Mutations in a nanobody modelled against a Marinospirillum DUF1828 protein

The target is a DUF1828 domain-containing protein from Marinospirillum sp.: MNCEDAGALLNLTCKPVTDGLVFLQSPLSLAFDGSGLGAYVQELGNERYRISDNANTLFAAQTFGMASNAKRADQLQQIARSCKVELSDHGELFTVCKAEELPWFLARFMDAMTRIGQACLPRSGQAI

The starting nanobody, numbered sequentially along its chain, is: QVQLVETGGGLVQAGGSLRLSCAASGNLSSDAVMGWFRQAPGKQRELVAAITSGGRTKYADSVKGRFTISRDNTKGSVYLQMNSLKPEDTAVYYCAANARDEYDLRTVYWGRGTQVTVSS

The two are predicted to dock like this:
Amino acid sequence: MNCEDAGALLNLTCKPVTDGLVFLQSPLSLAFDGSGLGAYVQELGNERYRISDNANTLFAAQTFGMASNAKRADQLQQIARSCKVELSDHGELFTVCKAEELPWFLARFMDAMTRIGQACLPRSGQAI
Amino acid sequence: QVQLVETGGGLVQAGGSLRLSCAASGNLSSDAVMGWFRQAPGKQRELVAAITSGGRTKYADSVKGRFTISRDNTKGSVYLQMNSLKPEDTAVYYCAANARDEYDLRTVYWGRGTQVTVSS
Repeated sequence: MNCEDAGALLNLTCKPVTDGLVFLQSPLSLAFDGSGLGAYVQELGNERYRISDNANTLFAAQTFGMASNAKRADQLQQIARSCKVELSDHGELFTVCKAEELPWFLARFMDAMTRIGQACLPRSGQAI
Repeated sequence: QVQLVETGGGLVQAGGSLRLSCAASGNLSSDAVMGWFRQAPGKQRELVAAITSGGRTKYADSVKGRFTISRDNTKGSVYLQMNSLKPEDTAVYYCAANARDEYDLRTVYWGRGTQVTVSS
């Protein structure tokens, strides 16, 4: 997949990263660091793709959100699984899908990141 | 790209001290948030401490008062002073940075980790 093909998906912006890998970003910003929500999409061959957050969700949950809303790793895994997304023991959100499923899996992946981000928001507004 | 390299791990007796260092092999953006995470065998990776470019810090409850994070923005380095070490602190310690990449996108860079073992 390249940005010419990916850029038409879900009205997302696309940035090329390296051979067979792009970053798709929502114009919405819910991240504590001021960036938009986004995911990496890696071509796997055989019409399969891997969607990943490069562990950014865990970093944000552990650094910005845990002080006021103590979400444990098992709670975050439950949220991810509800969106058909895996959360590894290294903190990476990821899933694998077929090419024809990609728009739907991207939507669910963005939903997972949004729900995890909201679950980690400080109640008092404290953040790093 | 940026690589983070941890040093300073090792074996230490309970009650002892270690200082971990982490150096970036490339330039991190000026707004980077840096930190230390740890992972014991069979457990999830957890935050130990984080520090913003402006010097604000956050610590896990289990290490407050014993560990101190600091950074040198000119060197792109972050440090963790670990005092009053306990066997429960035994883990692989990972340096991490949340910073902008060459595409002006936020990403997390992870080090390969350094082993800290605290014997009783």

All structures are computed, and every outcome is a judgement of a predicted interface rather than a measurement.

1. The first step makes T107F in the nanobody's CDR3, where threonine hydrogen-bonds to target Y40. The variant scores below the starting design, which remains the current lead. No reliable binding pose emerges; phenylalanine lacks the hydroxyl and may be too bulky here.

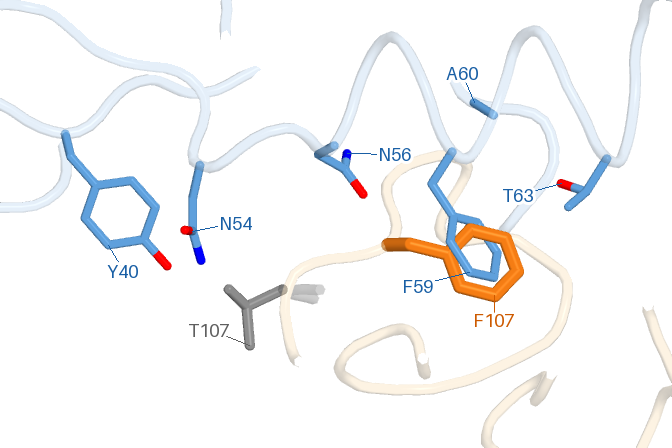
T107F overlaid on the starting pose near target Y40, N54 and N56, with the old side chain gray, the new one orange and target residues blue. Only one of the repeated predictions is pictured each time, with dashes for its possible hydrogen bonds; the description keeps to bonds found in a majority of the models.

2. V33T in CDR1 is paired with Y103R in CDR3. The valine packs against target F59 and F64, while the tyrosine rests on target V17 and hydrogen-bonds to its backbone. Predicted binding is weaker, and the pair is dropped. The pose becomes uncertain. Both mutations bring more polar groups to hydrophobic contacts, but their effects cannot be separated.

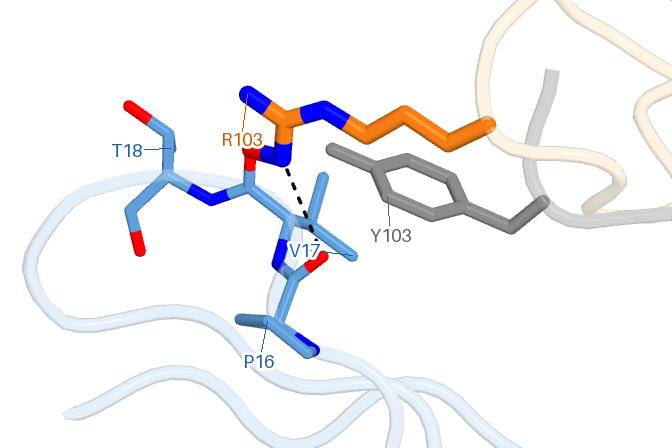
Y103R beside target P16, V17 and T18.

3. N98R replaces a CDR3 asparagine that hydrogen-bonds to target N56 and lies against F59. The variant is predicted to bind better and becomes the current lead. Arginine keeps both contacts, packs on target A60 and forms a salt bridge with target D33. Its length and positive charge probably let it reach this acid while still covering the hydrophobic surface.

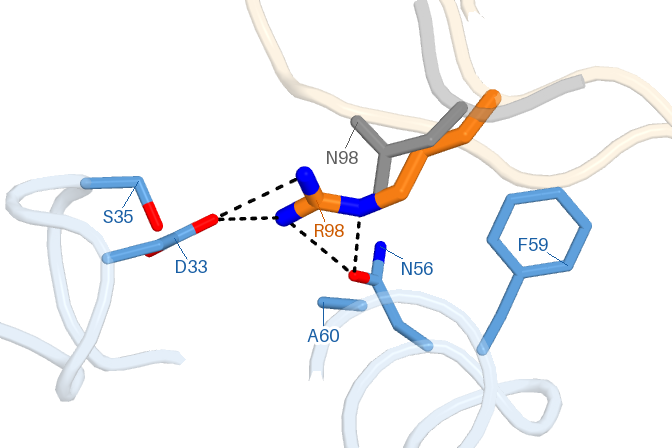
N98R among target D33, S35, N56, F59 and A60.

4. A97G removes a CDR3 methyl group from a residue that only grazes target F59. The variant scores level with the current lead, so alanine stays. Glycine makes the same marginal contact, suggesting that the methyl contributes little.

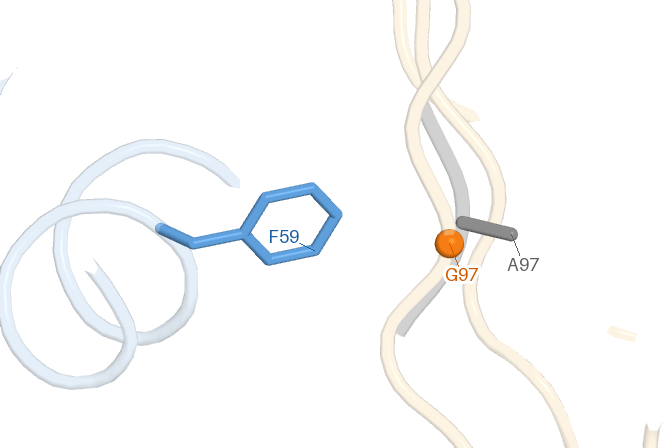
A97G near target F59.

5. A96G trims the neighbouring CDR3 alanine, which packs against target F59. The calculation favors the mutation, and it is carried forward. Glycine hardly meets F59, and nanobody Q39 loses a hydrogen bond to the backbone of target D89. These contacts do not explain the gain, though the extra room may help F59 settle against the nanobody.

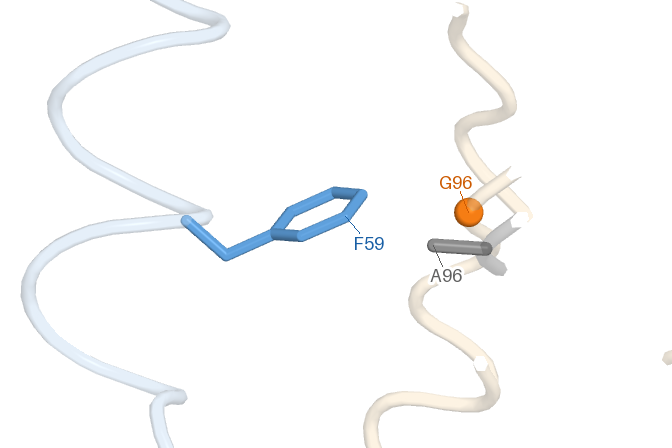
A96G near target F59.

6. V33L and R98F are tested together. Nanobody V33 now packs on target T63, while R98 pairs with target D33, hydrogen-bonds to S35 and N56, and packs on F59 and A60. The variant scores far below the current lead and is discarded. It has no dependable pose. Phenylalanine cannot supply arginine's polar contacts, although the larger leucine may share the blame.

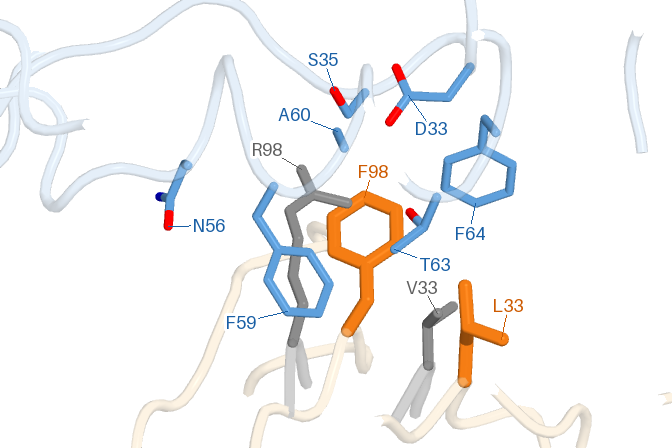
R98F and V33L with target D33, N56, F59, T63 and F64.

7. G96T places a branched side chain where the nanobody's glycine just brushes target F59. The mutation is predicted to destabilize the complex greatly and is not kept. Threonine packs on F59, and nanobody V33 shifts from target T63 to F59 and F64 as nanobody F37 picks up T63. Nanobody Q39 loses a hydrogen bond to target D89, and R98 loses target A60. Bulk at position 96 appears to push the interface into a poorer fit.

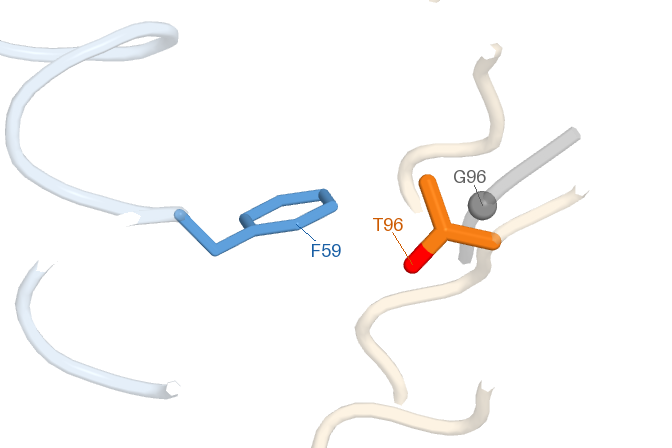
G96T near target F59.

8. A97L enlarges the CDR3 alanine at the fringe of target F59. Predicted binding is essentially unchanged, and the current lead stands. Leucine scarcely touches F59 either, though nanobody R98 loses its contacts with target S35 and A60. This side chain probably points away from the target.

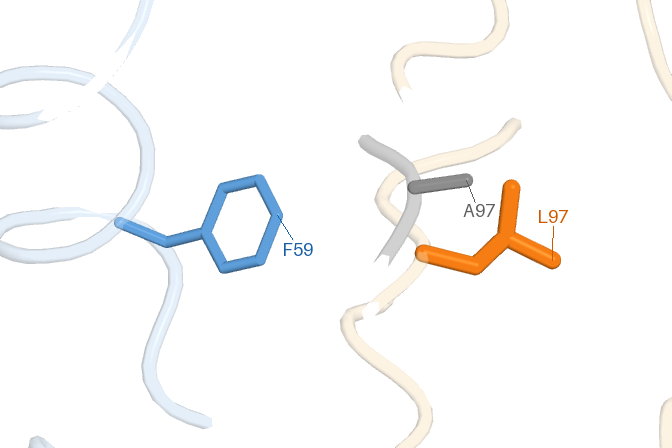
A97L near target F59.

9. R98S shortens the nanobody residue that bridges to target D33 and also contacts S35, N56, F59 and A60. The variant is predicted to bind worse, so arginine is retained. Serine keeps only the packing on F59. New contacts from nanobody V33 to target F59 and F64, and from L105 to target Y40, apparently cannot make up for the lost salt bridge and hydrogen bonds.

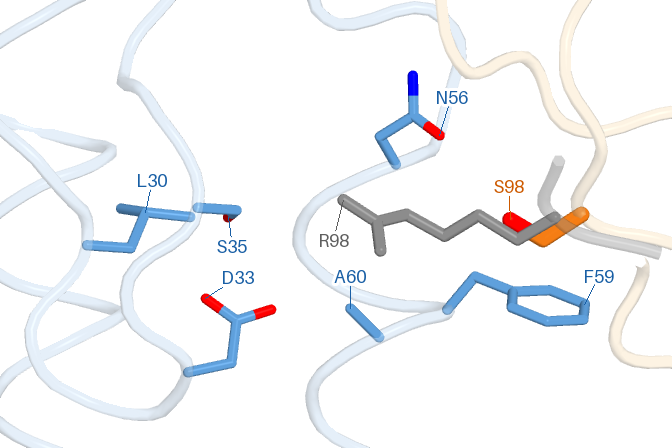
R98S among target D33, S35, N56 and F59.

10. G96R and R98P alter both the CDR3 glycine beside target F59 and the arginine paired with target D33. The calculation strongly disfavors the combination, which is set aside. No convincing pose is found. Crowding at 96, loss of the salt bridge and a backbone constrained by proline could each contribute.

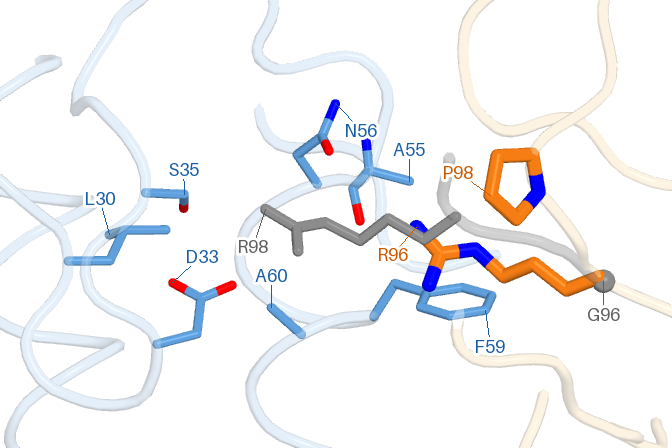
R98P and G96R overlaid on the earlier pose near target D33, N56 and F59.

11. R98W comes with T107S. Nanobody R98 holds its contacts around target D33 and N56, whereas T107 now only skims target Y40, N54 and N56. Predicted binding is much weaker, and neither mutation is adopted. The placement of the nanobody is unreliable. Tryptophan's inability to form the salt bridge is a plausible cause, but serine is not tested alone.

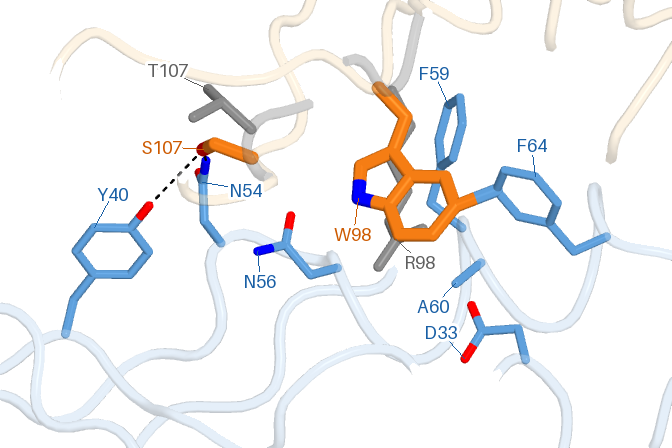
R98W and T107S with target D33, Y40, N56 and F59.

12. R98Y and T107M revisit the same CDR3 positions, one paired with target D33 and the other lightly touching Y40, N54 and N56. This variant scores far below the current lead and is also dropped. Again the pose is unresolved. Tyrosine offers a hydroxyl but no positive charge, and methionine may add crowding.

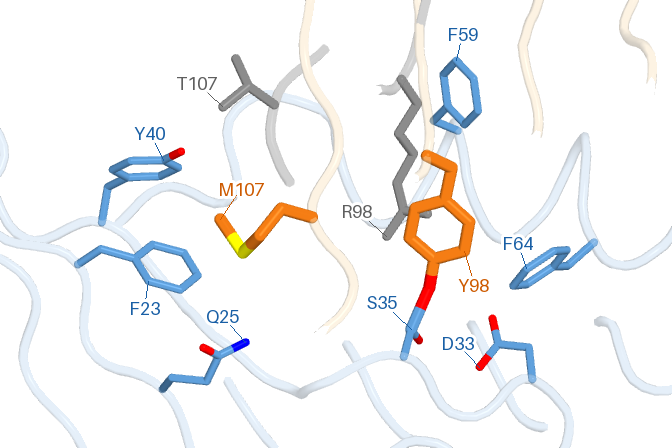
R98Y and T107M with target D33, S35, Y40 and F59.

13. K58N in CDR2 accompanies R106P in CDR3. The lysine lies against target G65, and the arginine's backbone hydrogen-bonds to target N56. The pair is predicted to stabilize the complex, giving a new current lead. N58 hydrogen-bonds to the backbone of target Q62. P106 packs on target F23 and N56, and its backbone bonds to both Y40 and N56. Nanobody L47 also gains packing on target T63. Proline may hold the loop in a suitable shape, though neither mutation can be credited individually.

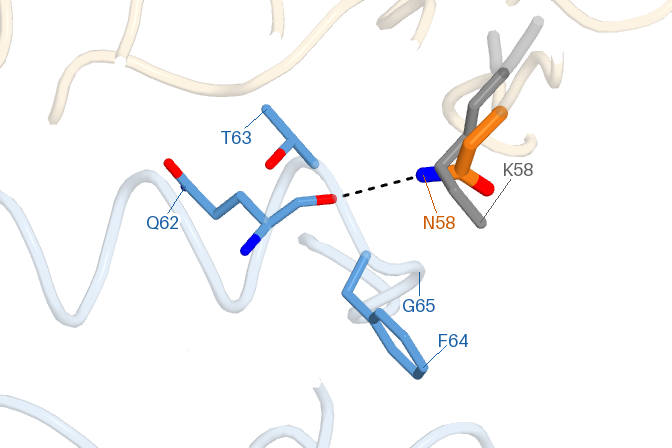
K58N beside target Q62, T63, F64 and G65.

14. V33Y introduces a large ring at the CDR1 position that packs on target T63. The variant is predicted to bind much worse, and valine stays. Tyrosine contacts both T63 and F64, but nanobody Q44 loses a hydrogen bond to the backbone of target D89, and L47 loses T63. The ring may wedge the framework away from the target.

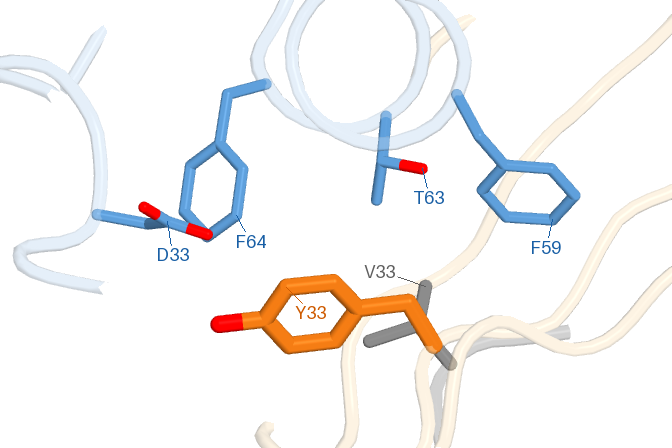
V33Y among target D33, F59, T63 and F64.

15. G96F is combined with P106H. Nanobody G96 is barely in contact with target F59, while P106 packs on target F23 and N56 and makes backbone bonds to Y40 and N56. The pair is heavily disfavored by the calculation and is left behind. No trustworthy pose results. Crowding at 96 would agree with step 7, but losing proline may also matter.

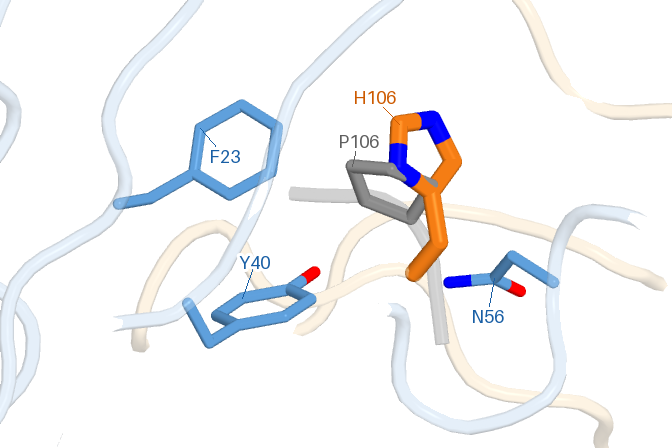
P106H beside target F23, Y40 and N56.

16. T52D changes a CDR2 residue with no persistent target contact, and D101N changes a CDR3 residue on the edge of target Y40. The variant scores above the current lead, and both mutations are kept. D52 still has no stable partner, whereas N101 hydrogen-bonds to Y40. That bond is a possible reason, but an indirect effect of T52D cannot be excluded.

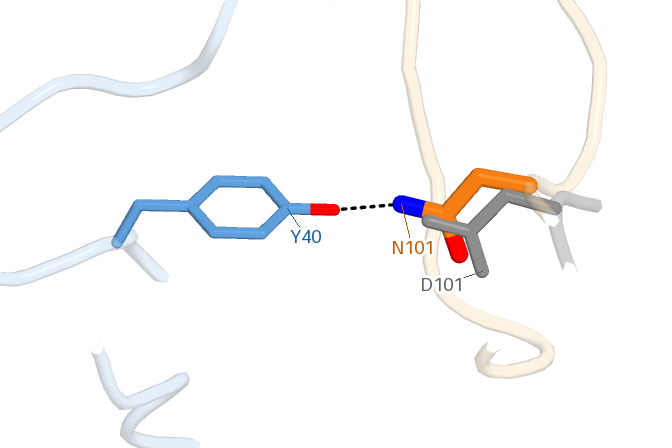
D101N beside target Y40.

The best design overall carries T52D, K58N, A96G, N98R, D101N and R106P. It has a confidently modelled interface and is predicted to bind far better than the starting nanobody: QVQLVETGGGLVQAGGSLRLSCAASGNLSSDAVMGWFRQAPGKQRELVAAIDSGGRTNYADSVKGRFTISRDNTKGSVYLQMNSLKPEDTAVYYCGARARNEYDLPTVYWGRGTQVTVSS

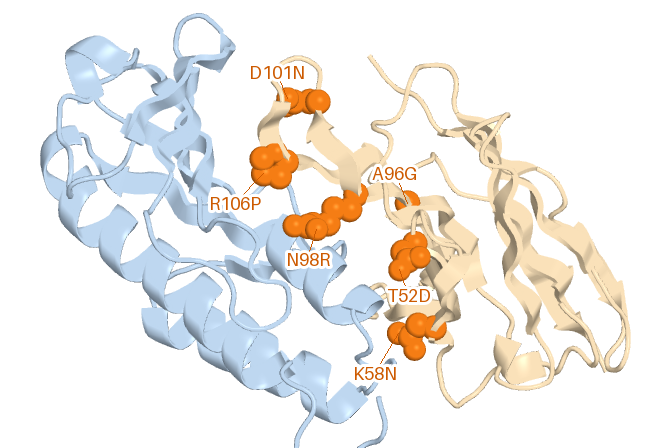
The final complex, with the target pale blue, the nanobody pale orange and the mutated side chains as orange spheres.

The predictions favor a binder that covers the target's helical face around F59 and T63 without crowding it. Nanobody F37, V108 and W110 provide hydrophobic packing on F59, while V33, L47 and A50 meet T63. Glycine is preferred at 96, and valine outperforms tyrosine at 33. Position 98 favors arginine, which is long enough to pack on target F59 and A60, bond to N56 and pair its charge with D33. Position 97 tolerates glycine, alanine or leucine.

On one flank, nanobody Y103, L105 and P106 lay hydrophobic side chains on target V17, F23 and Y40, and the neutral amide of N101 bonds to Y40. Nanobody N58 offers another amide to the backbone of target Q62. Support for N58, N101 and P106 comes only from paired mutations. Framework Q39, Q44 and R45, never varied, hydrogen-bond to the target loop around D89. The calculations argue against added bulk at 96, large rings at 33 or 107, and giving up the arginine at 98, even when a substitution creates new contacts.